Target, a bacterial Activator of Hsp90 ATPase homologue 1/2-like C-terminal domain-containing protein: MGTLTDQRTRNNVHTPAPDEIRITRVFNAPRELVWQAWTTPAMLVHWFGCAAFSIIDAVADVRVGGRWRVVMRAPDGVDYPAYGEYTTVRPVEHLAFTHQWEKQVVEVNPANHRTQVTVDLHDEGQHTRMEFRQTGLATEASRDSHIGGWCDSMDALGAALGARFRT

Starting design, a 65-residue minibinder: MTLAEVAKSGNRELVIDYLVRAARRRAERAGGARAEEIRRRMSAERLQRLSDEELVRLAEWLERQ

The site on the target combines loops (Cys50 to Phe53, Pro75 and Asp76, Val105 to Asn109), strand residues including Met72, Tyr80 and Trp101, and a helical stretch from Ser145 to Asp152. The binder meets it mainly through the loop at positions 9 to 11 and the second helix, which follows that loop.

All structures here are computed, so every effect on binding is a prediction rather than a measurement. Each step mutates the parent, meaning the best design so far, and is compared with it.

## Step 1: M1V/I16M/R21Y

When M1V/I16M/R21Y is applied, binding to the target is predicted to weaken sharply. In the parent, the binder's N-terminal Met1 rests on target Ala52, and Ile16 in helix 2 rests on target Val106. Binder Arg21, further along that helix, forms a salt bridge with target Asp76, lies against Val78 and hydrogen-bonds to Tyr80.

The variant cannot be placed reliably, so its contacts are unknown. Tyrosine has no positive charge to offer Asp76, which is a plausible cause, but the three mutations are not separated here. The starting design remains the parent.

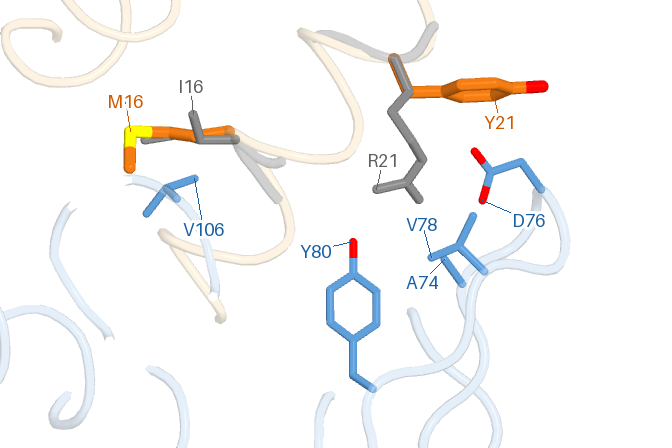
R21Y and I16M laid onto the parent's pose near target Ala74, Asp76, Val78, Tyr80 and Val106, with old side chains in gray, new ones in orange and target residues in blue. Dashes in these pictures mark polar contacts in a single prediction; the discussion ignores those that don't recur across predictions.

## Step 2: L14W

L14W makes predicted binding much weaker. Binder Leu14, in helix 2, sits among the target's Phe53, Met72, Tyr80 and Val105. With tryptophan there, no dependable bound arrangement emerges. The patch is hydrophobic, but the rigid indole is probably too large for it. The mutation is dropped.

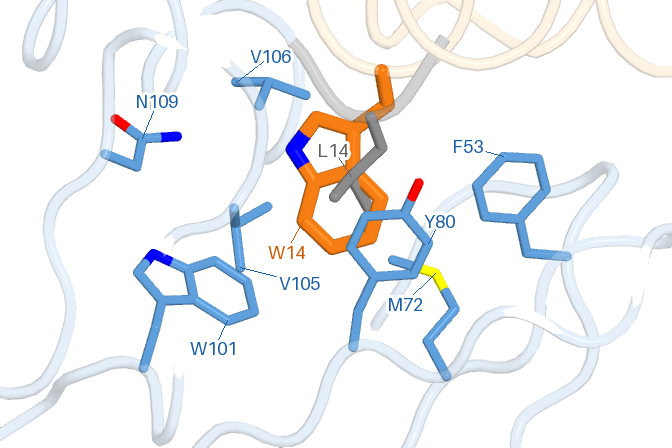
L14W with target Phe53, Met72, Tyr80, Trp101 and Val105.

## Step 3: L14A

The computed verdict on L14A is reduced binding. Again the binder's placement is uncertain. Alanine's methyl group probably cannot reach across the space that leucine fills between target Phe53, Met72, Tyr80 and Val105. Together with step 2, this suggests a size window at binder position 14, with excess bulk the more costly departure. The parent keeps leucine.

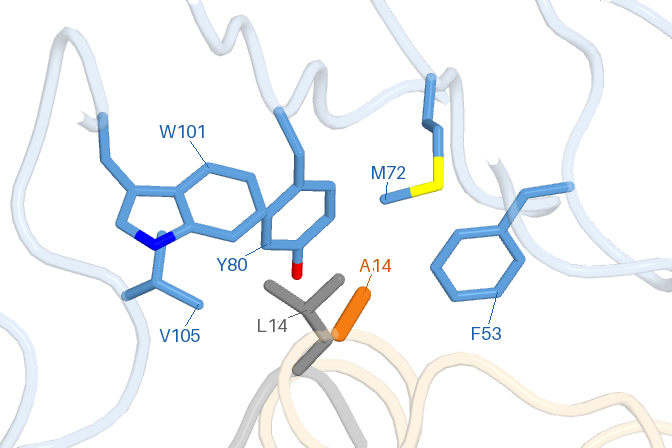
L14A with target Phe53, Met72, Tyr80, Trp101 and Val105.

## Step 4: R21E

As a result of R21E, predicted affinity decreases steeply. The variant gives no trustworthy complex to inspect, but the mutation puts a negative charge where binder Arg21 pairs with target Asp76, so attraction likely turns into repulsion. The shorter side chain may also fall short of target Val78 and Tyr80. This single mutation shows that the position matters by itself, and Arg21 stays.

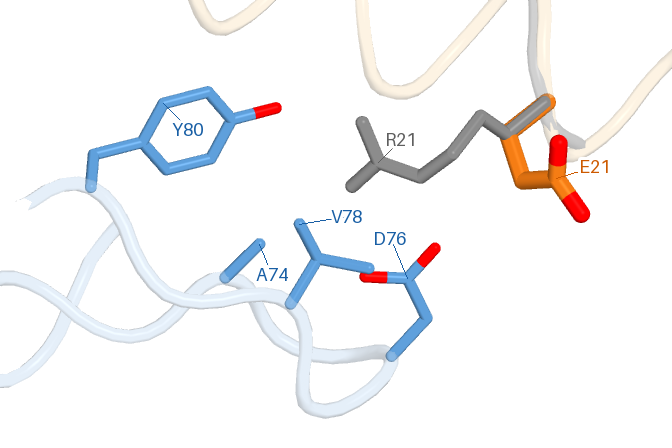
R21E laid onto the parent's pose, with target Ala74, Asp76, Val78 and Tyr80.

## Step 5: E13H

Should E13H be made, recognition of the target is expected to improve greatly. Binder Glu13, early in helix 2, lies against target Val106, Val108 and Ser145 without a charged partner. Histidine keeps the Ser145 contact, settles against target Trp101, Val105 and Asn109, and hydrogen-bonds to Asn109. A largely neutral ring probably suits these surroundings better than a carboxylate, which is costly to pull out of water.

Elsewhere, binder Val6, Asp17 and Gln48 pick up target Phe53, Val105 and Val106, respectively. Binder Ser9 eases off target Ala52, and binder Leu14 loses target Met72. The E13H variant becomes the parent.

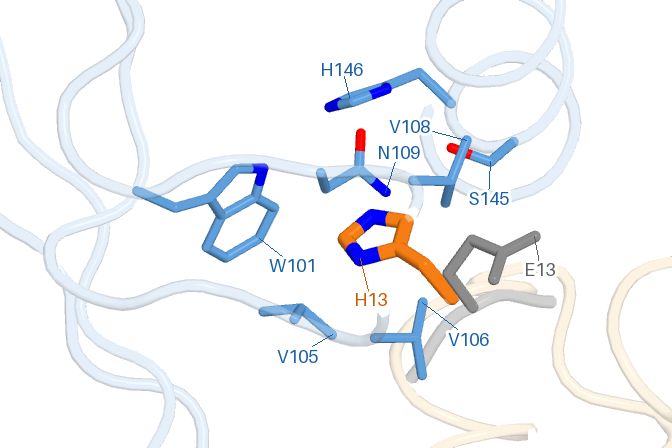
E13H with target Trp101, Val105, Val106, Val108, Asn109, Ser145 and His146.

## Step 6: M1P

Summed up in a word, the prediction for M1P is neutral. The binder's first residue trades target Ala52 for Pro75. Binder Ser9 gains a hydrogen bond to target Asp152, and binder Leu14 reaches target Met72 and Trp101. Meanwhile, binder Val6 and Asp17 let go of target Phe53 and Val105, respectively. These gains and losses may offset each other. The parent keeps Met1.

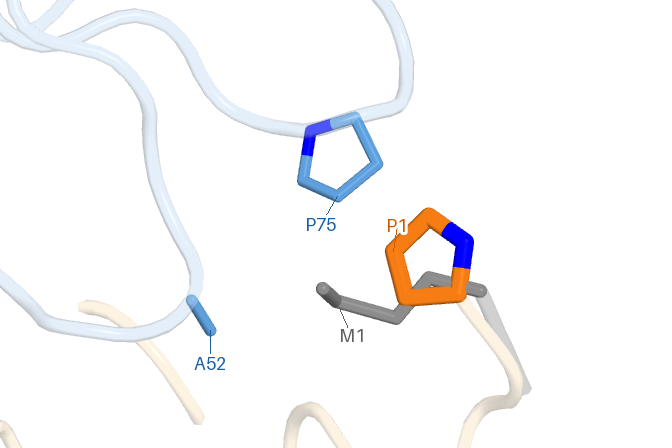
M1P with target Ala52 and Pro75.

## Step 7: A44E/Q48R/E53D

When A44E/Q48R/E53D is applied, modelled binding persists roughly unchanged. In the binder's helix 4, Gln48 touches target Val106, whereas Arg48 lies against Val108 and forms a salt bridge with Glu107. Binder Ala44 has no steady partner, but Glu44 meets target Val106 and Glu107 and hydrogen-bonds to the Glu107 backbone. Binder position 53, in helix 5, makes no lasting contact in either form.

Binder Ser9 also bonds to target Asp152, and binder Leu14 regains target Met72. The added contacts bring no clear benefit, perhaps because Glu44 puts its negative charge near that of target Glu107. None of the three mutations is carried forward.

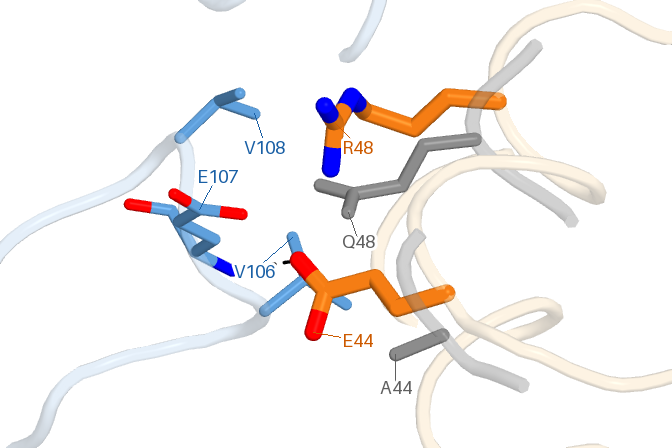
Q48R and A44E with target Val106, Glu107 and Val108.

## Step 8: S9L

S9L makes computed binding far weaker. Ser9, in the binder's loop, only grazes target Ala51, Ala52, Phe53 and Asp152. Leucine presses against both alanines, and its backbone hydrogen-bonds to that of Ala51.

However, the backbone bond from binder Gly10 to target Gly149 disappears, along with the bond from binder His13 to target Asn109 and the contact of binder Val6 with target Phe53. The larger side chain seems to make its own contacts by displacing its neighbors. The parent keeps Ser9.

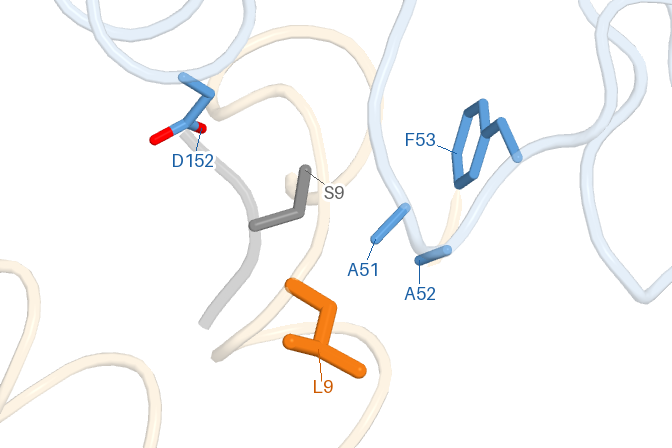
S9L with target Ala51, Ala52, Phe53 and Asp152.

## Step 9: V6F

The verdict on V6F is a large reduction in predicted binding. Binder Val6, in helix 1, rests on target Ala52 and Phe53. Phenylalanine keeps both and adds Pro75, so the contacts do not explain the loss. The ring may be hard to accommodate, though that is a guess. Val6 stays.

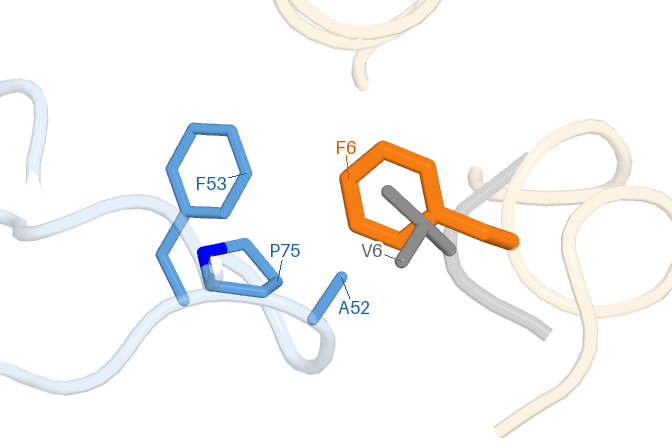
V6F with target Ala52, Phe53 and Pro75.

## Step 10: E5D/N11F/E28A

As a result of E5D/N11F/E28A, predicted affinity increases. Binder positions 5 (helix 1) and 28 (helix 2) have no steady contact with the target before or after. In the binder's loop, Asn11 touches only target Gly149, while Phe11 nestles among Cys50, Met72, Trp101, His146, Gly149 and Trp150. These aromatic and sulfur-containing surroundings suit a phenyl ring, making N11F the likeliest contributor, although it is not tested alone.

Binder Ser9 gains a hydrogen bond to target Asp152, and the backbones of binder Arg12 and target Ser145 pair up. Binder His13 switches its hydrogen bond from target Asn109 to Trp101. Binder Val6 and Ile16 lose target Phe53 and Val106, respectively. All three mutations pass into the new parent.

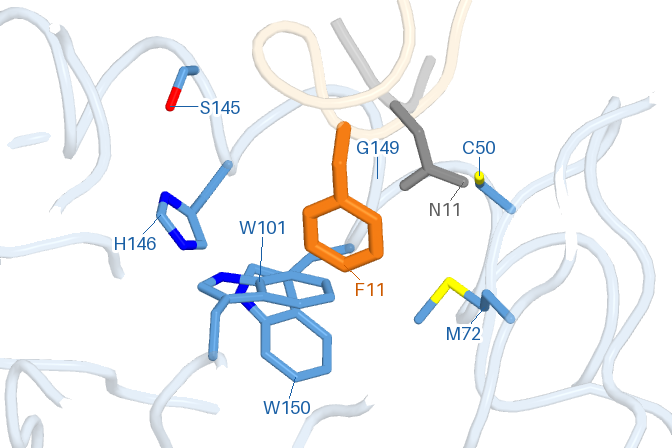
N11F with target Cys50, Met72, Trp101, Ser145, His146, Gly149 and Trp150.

## Step 11: R25N

Should R25N be made, recognition of the target is predicted to continue essentially unaltered. Binder Arg25, in helix 2, leans on target Asp76 and forms a salt bridge with it, while asparagine makes no steady contact. The bridge appears dispensable, possibly because binder Arg21 already pairs with the same carboxylate. The parent is retained.

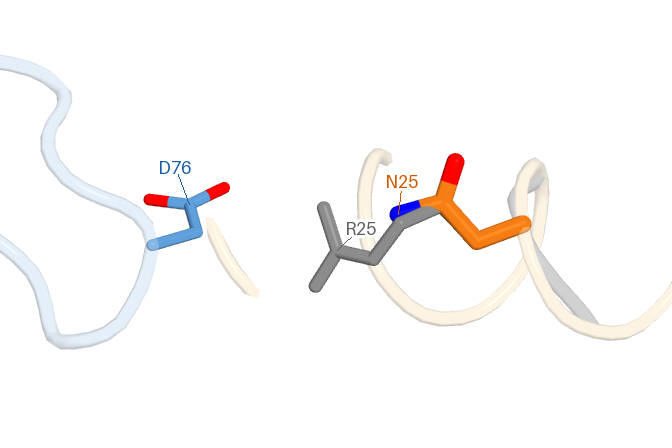
R25N with target Asp76.

## Step 12: G10L

In brief, the prediction for G10L is much worse. Gly10, in the binder's loop, uses its backbone to hydrogen-bond with target Gly149 and Asp152. Leucine preserves those bonds and adds contact with target Cys50, Ala52 and Phe53, and binder His13 regains its bond to target Asn109.

Against that, binder Ser9 loses its bond to target Asp152, and binder Phe11 loses target Cys50. Leucine may crowd Phe11 or strain a loop shape that glycine adopts easily. Gly10 stays.

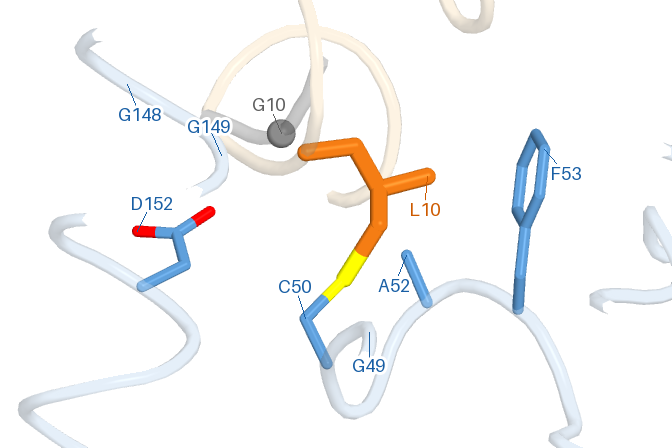
G10L with target Cys50, Ala52, Phe53, Gly149 and Asp152.

## Step 13: M1L/H13V/Q48R

When M1L/H13V/Q48R is applied, the hold on the target is expected to weaken greatly. Binder Leu1 touches target Ala52 just as methionine does. Binder Val13 keeps target Val105 and Asn109 and adds Val106 and Val108, but gives up histidine's contacts with Trp101, Ser145 and His146, hydrogen bonds included.

Binder Arg48 rests on target Val108, lacking glutamine's contact with Val106 and its bonds to the backbone of Glu107 and Val108. Elsewhere, binder Ser9 bonds to the backbone of target Ala52, and binder Asp17 loses target Val106.

Loss of the ring at position 13 is the leading suspect, since Q48R is tolerated in step 7. That step has a different parent and other accompanying mutations, however, so the cause remains open. The set is dropped.

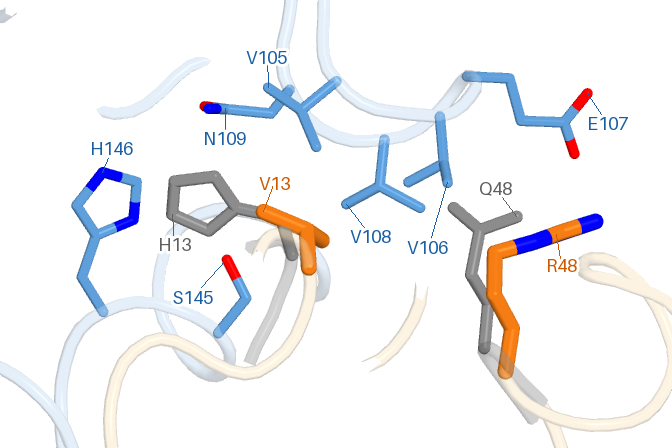
H13V and Q48R with target Val105 through Asn109, Ser145 and His146.

## Step 14: H13F

H13F makes predicted binding little different. Binder Phe13 lies against the same target residues as histidine (Trp101, Val105, Asn109, Ser145 and His146) but cannot form the hydrogen bonds to Trp101 and Ser145. A flat ring therefore seems to matter more than those bonds, or extra hydrophobic burial makes up for them. Either reading fits the poorer results with glutamate and the valine-containing variant. The parent keeps His13.

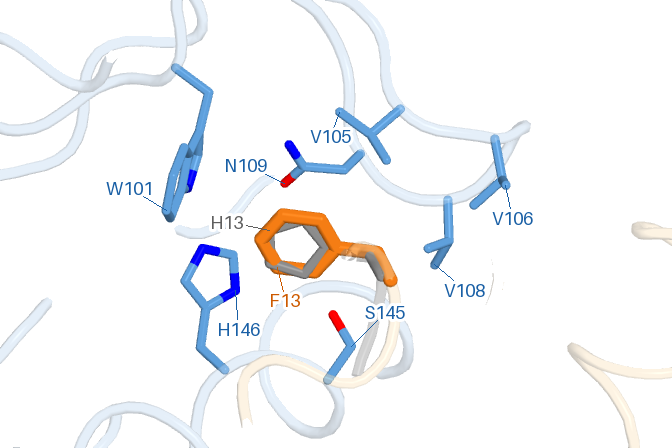
H13F with target Trp101, Val105, Asn109, Ser145 and His146.

## Step 15: L14V

The modelled verdict on L14V is about unchanged binding. Binder Val14 retains leucine's contacts with target Phe53, Tyr80 and Trp101 and exchanges Val105 for Met72. Valine apparently falls within the size window suggested by alanine and tryptophan in the starting design. The parent keeps Leu14.

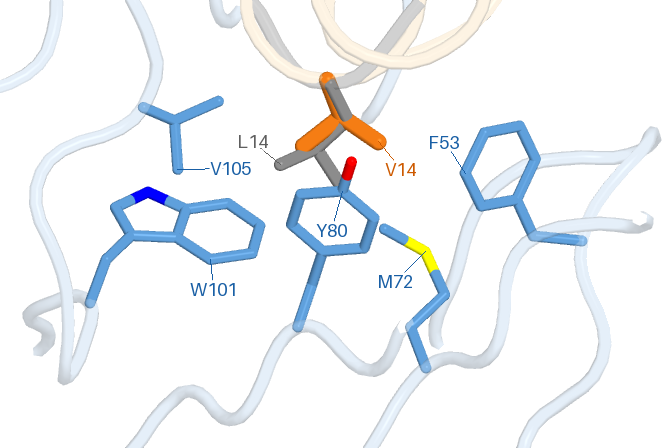
L14V with target Phe53, Met72, Tyr80, Trp101 and Val105.

## Step 16: Y18H

With Y18H, predicted affinity holds at about the same level. Binder Tyr18, in helix 2, lies over target Pro75 and Asp76, and histidine does likewise. The smaller ring seems sufficient to cover this loop. The mutation is not carried forward.

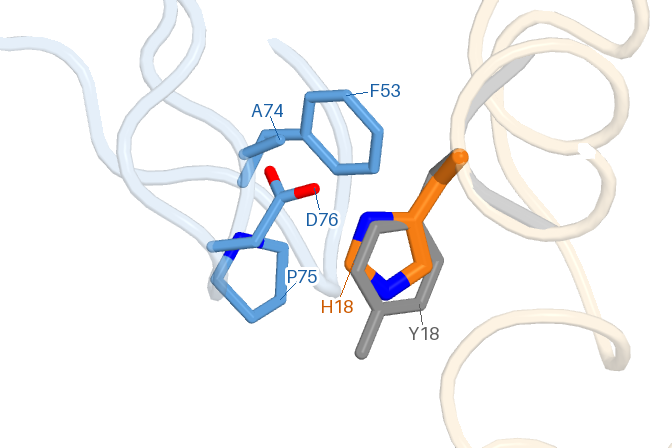
Y18H with target Phe53, Ala74, Pro75 and Asp76.

## The resulting design

The best design is the parent from step 10. It carries E5D/N11F/E13H/E28A, has a confidently modelled interface, and is predicted to bind far better than the starting design.

Final sequence: MTLADVAKSGFRHLVIDYLVRAARRRAARAGGARAEEIRRRMSAERLQRLSDEELVRLAEWLERQ

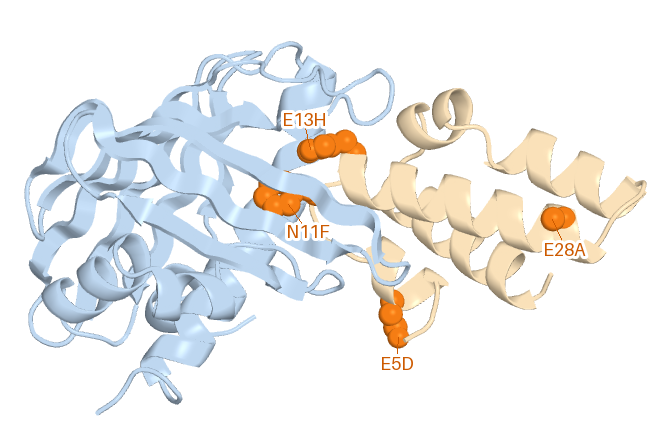
The whole final complex, with the target in pale blue, the binder in pale orange and the side chains that differ from the start as orange spheres.

## What this target wants from a binder

The predictions favor a core built on binder positions 11, 13 and 14. Position 13 does best with a ring, histidine or phenylalanine, against target Trp101 and Val105. Position 14 suits a medium aliphatic side chain, leucine or valine, against target Phe53 and Tyr80. Phenylalanine at 11 fills the pocket by target Met72 and Trp150, though its benefit is inferred from a combined mutation.

Beside this core, the predictions favor arginine at binder position 21, facing target Asp76. They also favor small residues at 9 and 10, where serine and glycine let the loop hydrogen-bond to the target's helix. Binder positions 1, 18 and 25 each accept a substitution with little effect, and added charges in helix 4 bring no evident gain.

The changes to avoid, according to these predictions, are bulk at binder positions 6, 9 and 10, a very small or very large residue at 14, and a negative charge at 13 or 21. Extra contacts alone are a poor guide, since the larger side chains at 6, 9 and 10 all touch more of the target while predicted binding falls sharply.